Scientist: The target is a DUF2441 domain-containing protein, or possibly one domain of it: MEQYTTYRVKGKEIGLTFLFKYTLNGDLNGFEVAEGVLEDKQMSWLFSPRFPATESLIKANWINNTDICSKFDISIKPADISFNAMWTIFEYKVGKLEAEKEYKKMKEAEIIECMIAIPGYLKHIRENSIAQIHLCRYISKKRYQDELPTSPKGKNENPLLRNLAYKKTEK

The starting nanobody, numbered sequentially along its chain, is: EVQLVESGGGLVQTGDSLRLSCAASGSGGNIYVMAWFRQAPGKQRELVARVLRDQSTAYADFAKVRFTISRDTAKQTVYLQMSSLRPEDTAVYYCAVYSRARAYWGQGTQVTVSS

In silico complex, binder last:
């Protein structure tokens, strides 16, 4: 289960509520109109260069924008970066106490870095038939900082083939 | 559930042209907006262009002269014609649609422009 930071943009007078969901990398995972229906003028306004396609953009151009904030209340539900969230995305649930001790030593930035790296690590070990290490070792040895090769021959992957069979865009 | 399939990306030279396409399927509902975004590695994803049901368009400043967005309503397909490509246009290009109160995204197609 991926963790998302959700920005809820609720109209003060207008019956519209937007949900913008961003991954830990700040990539937009989802946009939804949770309340109301967009009219043509509102579609033109929203689907323009102001559209916050990354978390950096919503922070830079929406949160402190007086025009937007005069019409909308913006609230933020931070992504769940707790130990239980990390434990869940790691999937190999061995050595919980030791893993939690290592987690408690981490700064917030290290926790985020680790959680971002785990999906790529899992993909790498599955593709290369590598045994998964315990989460406590993954943390203590800083394995989330490894620069993982993309194939047995490393960095010779043809970039034109990248788009042929990906499931990453299902969201 | 709307499904998006992008195609047309590739490796090209500075000054070349390239046409991206994205077909939307799997929805019985109206597609109100079709758009292209792009993201270079380590950079922010940014709107390139969008087109509404009434065929009205809007473009980012960098795209206004060199890129043309269009849609084929019968095929539910959006196109991005890119001309005079430059190395700074190198990015993954993502198709996006707005339908049934949600935005849907394609998996992206790589465009690489060599000098």

Colleague: All structures and binding effects here are computed estimates that only experiments could confirm.

Scientist: Can a mutant with Y32->I, in the binder's CDR1, be expected to out-bind the starting design?

Colleague: No, it falls short in the prediction. Y32 rests against the target's M43. Isoleucine might seem a natural partner for methionine, but the mutant has no reliably placed complex, so there are no new contacts to explain the loss. The start remains our working design.

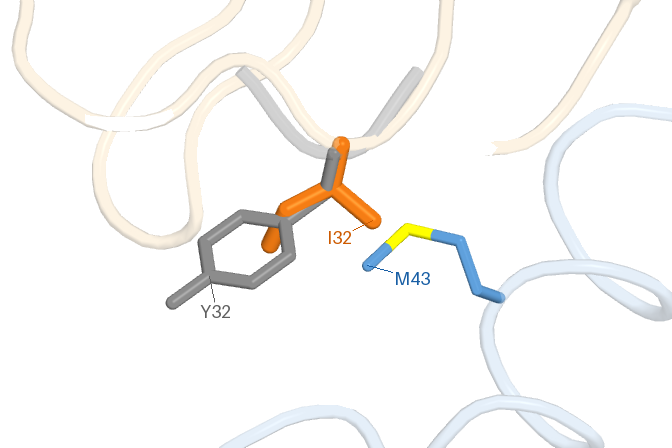
Y32->I is shown by target M43, with the old side chain gray, the new one orange and target residues blue. In every panel, a dashed line is a polar contact in that particular model; the text follows the consensus of the predictions, so the two can differ.

Scientist: What's the predicted effect on binding of Q55->G, in CDR2?

Colleague: Positive. Neither glutamine nor glycine makes a lasting contact with the target, so the contacts don't explain the gain. Glycine allows backbone angles that other residues find costly, which may suit this loop. G55 joins the working design.

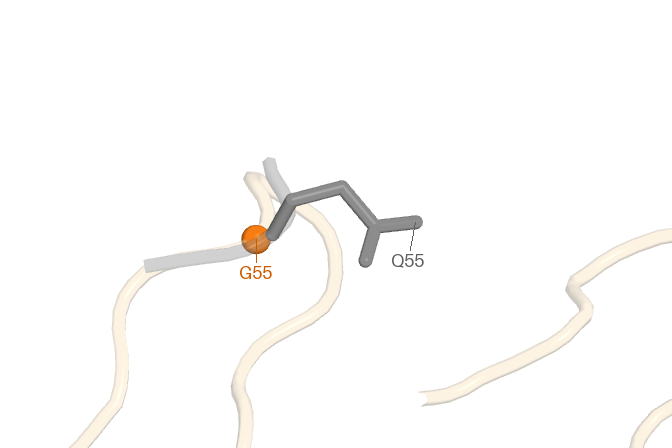
Q55->G is shown with no target residue near enough to draw.

Scientist: Choose one label for R50->V in CDR2 together with Y98->M in CDR3: beneficial, detrimental or neutral.

Colleague: Detrimental, and strongly so in the prediction. R50 lies against target F47 and hydrogen-bonds to its backbone, while Y98 touches a hydrophobic patch of target F31, V33, L38, M43 and F47. Valine cannot make that side-chain bond, and methionine lacks the broad ring. No dependable pose emerges, and we can't divide the blame. Both substitutions are dropped.

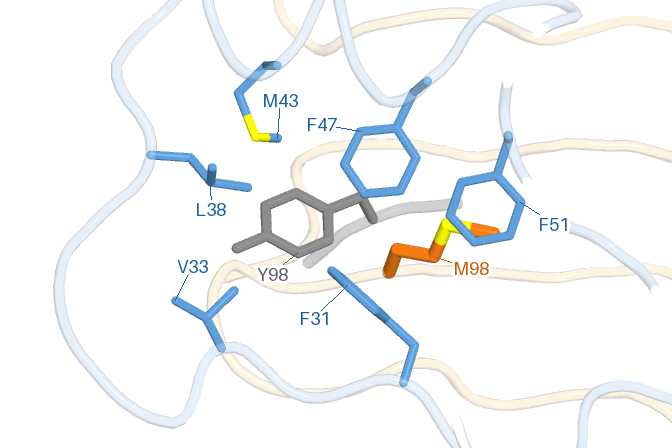
Y98->M is shown among target F31, V33, L38, M43, F47 and F51.

Scientist: Is A103->L, in CDR3, predicted to out-bind the working design?

Colleague: Yes, it is. A103 touches target F31, and their backbones share a hydrogen bond. Leucine keeps both contacts and also reaches target F51, so the larger hydrophobic side chain probably fills space by the two rings. Elsewhere, binder Q39 gains a hydrogen bond to target D27, and binder R50 gains one to target S44. L103 is carried forward.

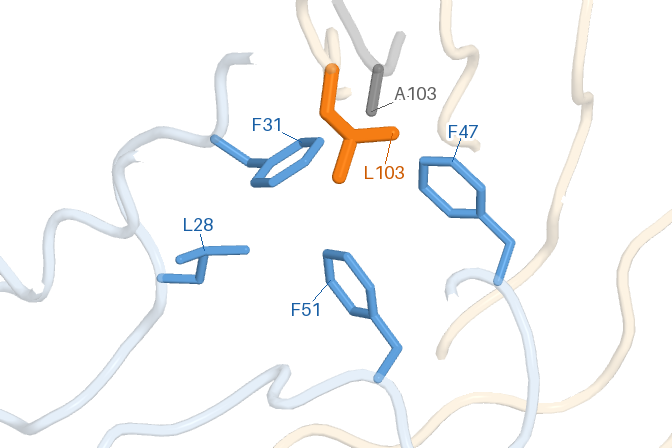
A103->L is shown with target L28, F31, F47 and F51.

Scientist: What verdict describes the modelled effect of Y98->L plus A101->V, both in CDR3?

Colleague: Negative. V101 keeps alanine's backbone hydrogen bond with target V33 and adds packing there. But L98 touches only target F31 and F47, giving up V33, L38 and M43. The pose moves, binder R50 loses its bond to the target's S44 backbone, and binder D54 comes near the like-charged target D40. Poorer coverage of the hydrophobic patch is a plausible cause, though the pair doesn't isolate it. Neither is kept.

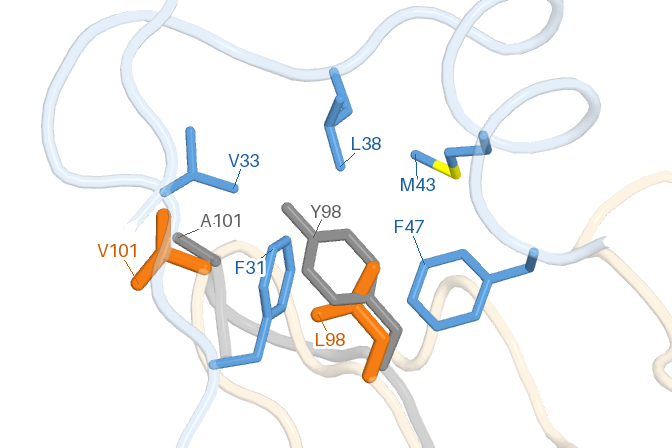
Y98->L and A101->V are shown with target F31, V33, L38, M43 and F47.

Scientist: Which label fits L52->Y, in CDR2: beneficial, detrimental or neutral?

Colleague: Detrimental, by a large predicted margin. L52 sits against target S44. Tyrosine touches both M43 and S44 and hydrogen-bonds to their backbones and to the serine itself. Yet the binder shifts, losing the bonds from its Q39 to target D27 and its R50 to target S44. The ring may be too bulky to fit without disturbing its neighbors, so L52 stays.

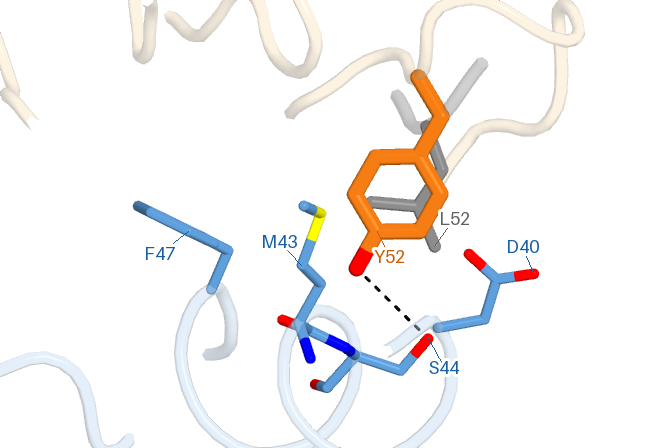
L52->Y is shown with target D40, M43, S44 and F47.

Scientist: Can L52->V out-bind the working design in the model?

Colleague: No, it ties. The shorter valine only grazes target S44. Binder R50 loses a hydrogen bond to that serine, while binder R53 gains a salt bridge with target D40, and these changes may offset each other. A smaller side chain seems tolerated, but we keep leucine.

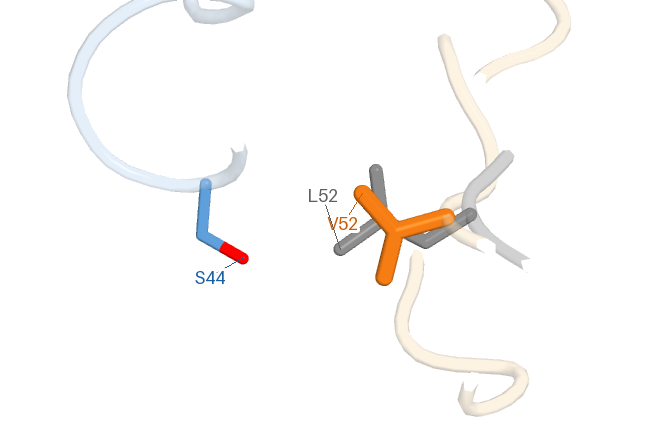
L52->V is shown beside target S44.

Scientist: How do Y32->E in CDR1 and A101->K in CDR3 together affect predicted binding?

Colleague: Positively. The binder's E32 still lies against target M43, as tyrosine did. K101 keeps the backbone bond with target V33, packs against that residue and adds a hydrogen bond to the backbone of target G36. Lysine suits such a spot, with a hydrocarbon stem for packing and an amino tip for a carbonyl oxygen. The gain comes despite lost bonds from binder Q39 to target D27 and binder R50 to target S44. Neither substitution can take sole credit, and both enter the working design.

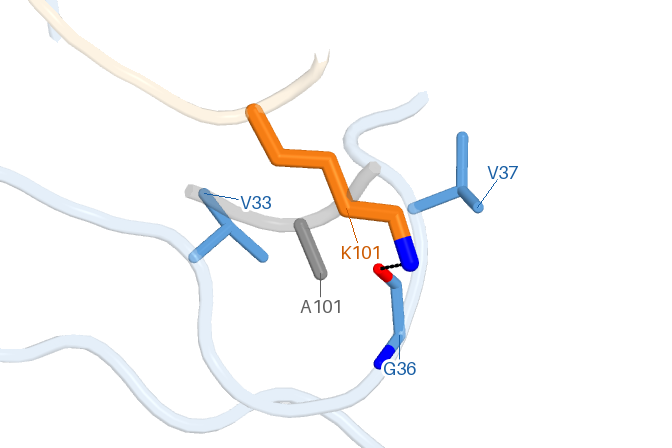
A101->K is shown with target V33, G36 and V37.

Scientist: Is L52->W with Y59->L, both in CDR2, expected to be beneficial, detrimental or neutral?

Colleague: Detrimental, with a large predicted loss. Tryptophan extends position 52's contact from target S44 to M43 as well, while L59 loses tyrosine's faint touch on target P49. Binder R50 also loses its bond to the target's S44 backbone. Crowding at 52 would fit the tyrosine result, but Y59->L could contribute. Both are discarded.

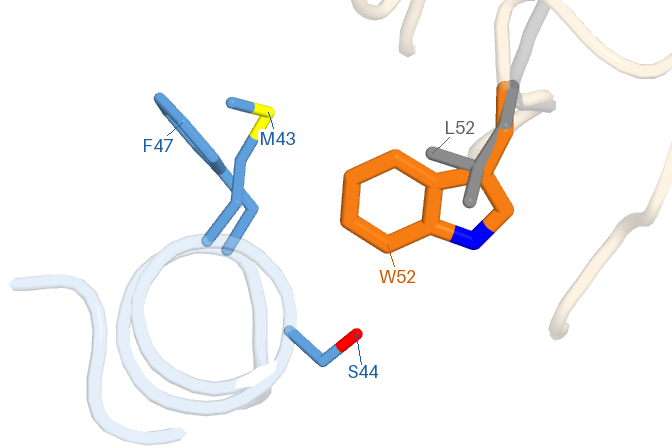
L52->W is shown with target M43, S44 and F47, the old binder laid onto the new pose.

Scientist: Should we expect Y98->F with S99->V, in CDR3, to out-bind the working design?

Colleague: No, they are predicted to come out level. F98 covers the same target residues that Y98 now does: F31, V33, L38 and F47. Position 99 has no stable contact as either serine or valine. Binder R50 loses its bond to the target's S44 backbone and binder D54 approaches target D40, with no evident net cost. The ring at 98 seems to matter more than its hydroxyl. We retain Y98 and S99.

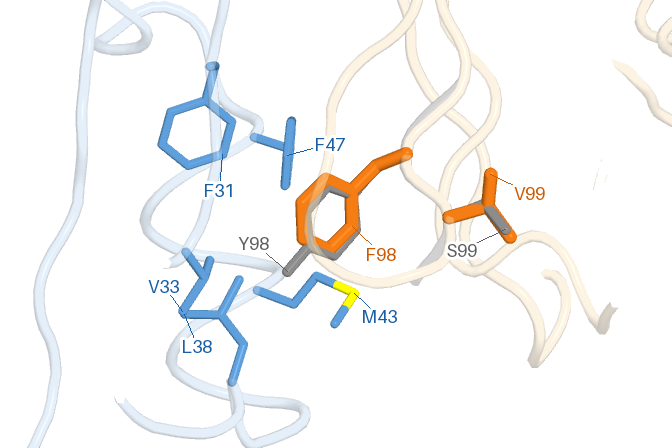
Y98->F and S99->V are shown with target F31, V33, L38, M43 and F47.

Scientist: Give me a verdict on the computed effect of E32->D in the binder's CDR1.

Colleague: Neutral. Aspartate keeps the negative charge and, though one carbon shorter, still touches target M43. The exact reach of the acidic side chain appears unimportant, and glutamate stays.

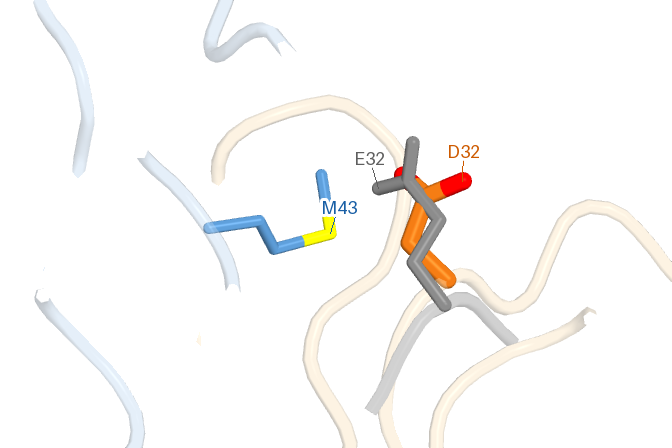
E32->D is shown beside target M43.

Scientist: How would you label R50->E, in CDR2: beneficial, detrimental or neutral?

Colleague: Detrimental, according to the prediction. R50 hydrogen-bonds to the backbone of target S44 and F47. Glutamate still packs against F47, but trades those bonds for one to the backbone of target S48. Arginine can donate hydrogen bonds to carbonyl oxygens and a charged carboxylate cannot, which probably explains the loss. R50 is retained.

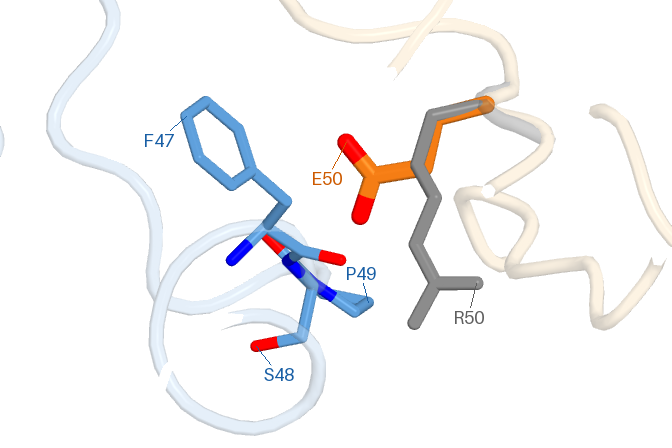
R50->E is shown with target F47, S48 and P49, the old binder laid onto the new pose.

Scientist: Can the Y98->E mutant, in CDR3, beat the working design's predicted binding?

Colleague: No, it falls far short. Of tyrosine's contacts with target F31, V33, L38 and F47, glutamate keeps only the last, and the binder changes its pose. Here the substitution at 98 stands alone, so the loss can be traced to it. Removing the ring and placing a charge against a hydrophobic surface are both likely to be costly. Y98 stays.

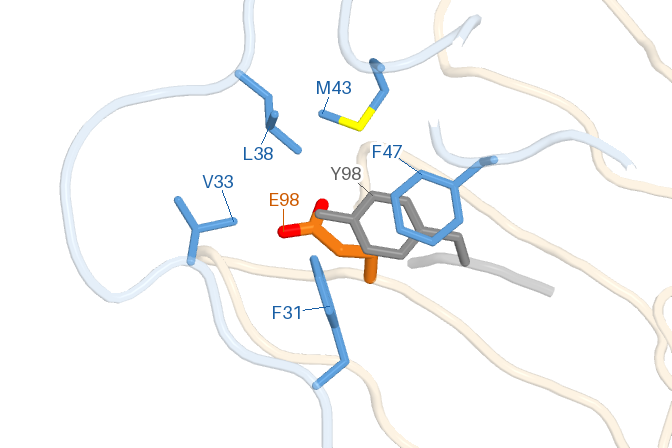
Y98->E is shown among target F31, V33, L38, M43 and F47.

Scientist: What does K101->R, in CDR3, do to modelled binding?

Colleague: It's neutral. Arginine preserves the hydrogen bonds to the backbones of target V33 and G36, though it gives up lysine's packing on V33. Either long, basic side chain seems able to serve here, and the working design keeps lysine.

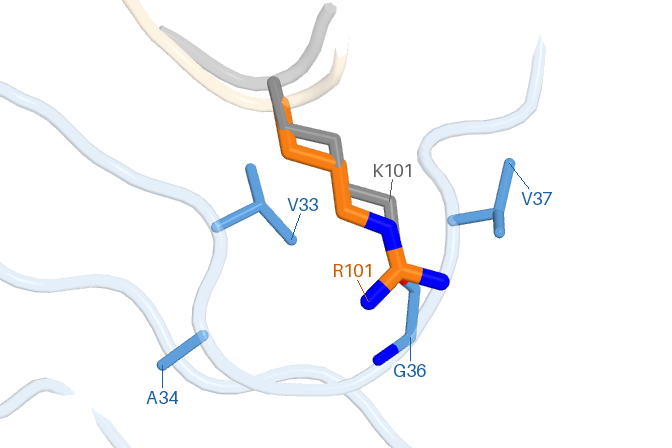
K101->R is shown with target V33, A34, G36 and V37.

Scientist: Pick a label for L52->Y now that the binder carries E32 and K101: beneficial, detrimental or neutral.

Colleague: Detrimental, though the predicted loss is smaller than before. Where leucine touches only target S44, tyrosine again packs against M43 and S44 and hydrogen-bonds to both. This time there is no clear change of pose, and the contacts don't account for the loss. Bulk remains a possible reason, and the extra bonds evidently don't guarantee a better prediction. L52 remains.

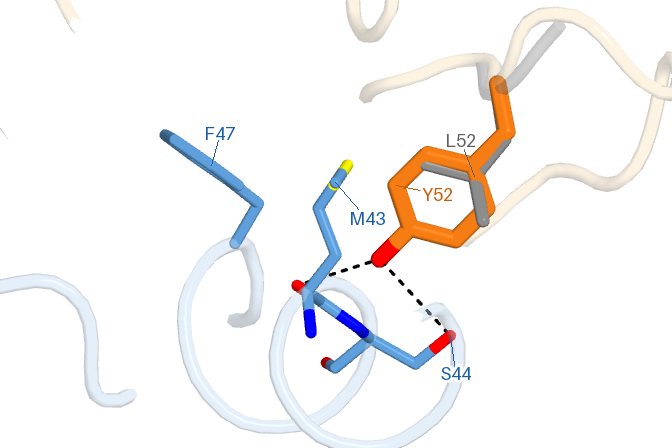
L52->Y is shown with target M43, S44 and F47, the old binder laid onto the new pose.

Scientist: Can E32->I, in the binder's CDR1, out-bind the working design in the prediction?

Colleague: No, it falls short. Isoleucine touches target M43 just as glutamate does. Binder R102 gains a salt bridge with the target's own E32, but binder R50 loses its bond to the target's S44 backbone. Isoleucine has now fared worse than both tyrosine and glutamate at this position, so perhaps its branching close to the backbone suits the loop poorly. It is not kept.

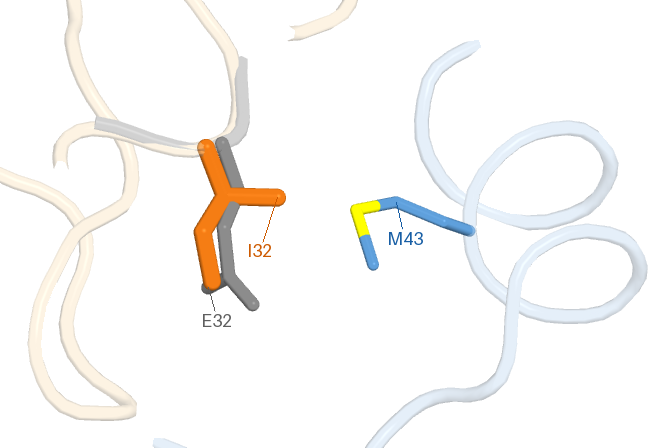
E32->I is shown beside target M43.

Scientist: Which design comes out best overall?

Colleague: The one carrying Y32->E, Q55->G, A101->K and A103->L. It is predicted to bind far better than the start, with a confidently modelled interface: EVQLVESGGGLVQTGDSLRLSCAASGSGGNIEVMAWFRQAPGKQRELVARVLRDGSTAYADFAKVRFTISRDTAKQTVYLQMSSLRPEDTAVYYCAVYSRKRLYWGQGTQVTVSS

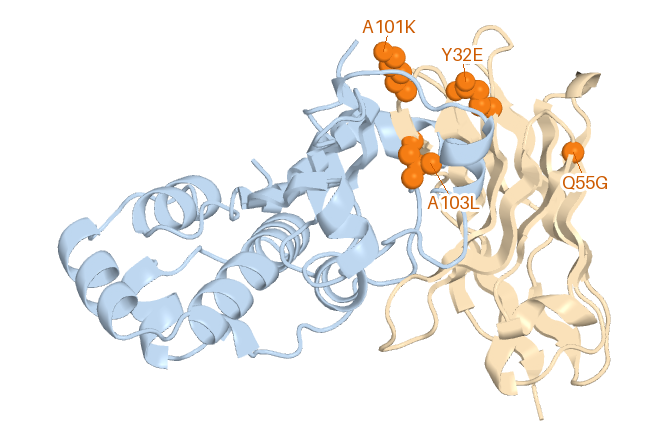
The final complex is shown with the target pale blue, the binder pale orange and the side chains that differ from the start as orange spheres.

Scientist: So what does this target want from a binder?

Colleague: The predictions favor hydrophobic coverage held in place by backbone hydrogen bonds. In the binder's CDR3, they favor an aromatic ring at 98, over target F31, V33, L38 and F47, and leucine at 103, against target F31 and F51. The backbones of 101 and 103 pair with target V33 and F31, and lysine or arginine at 101 reaches target G36.

In CDR2, they favor arginine at 50 for the backbone of target S44 and F47, leucine or valine at 52, and glycine at 55. In CDR1, glutamate or aspartate works at 32, beside target M43. The binder's V33 and framework F37, Q44, L47 and W105 complete the interface, though no mutant tests them.

The predictions argue against an acid at binder positions 50 or 98, a bulky ring at 52, and isoleucine at 32.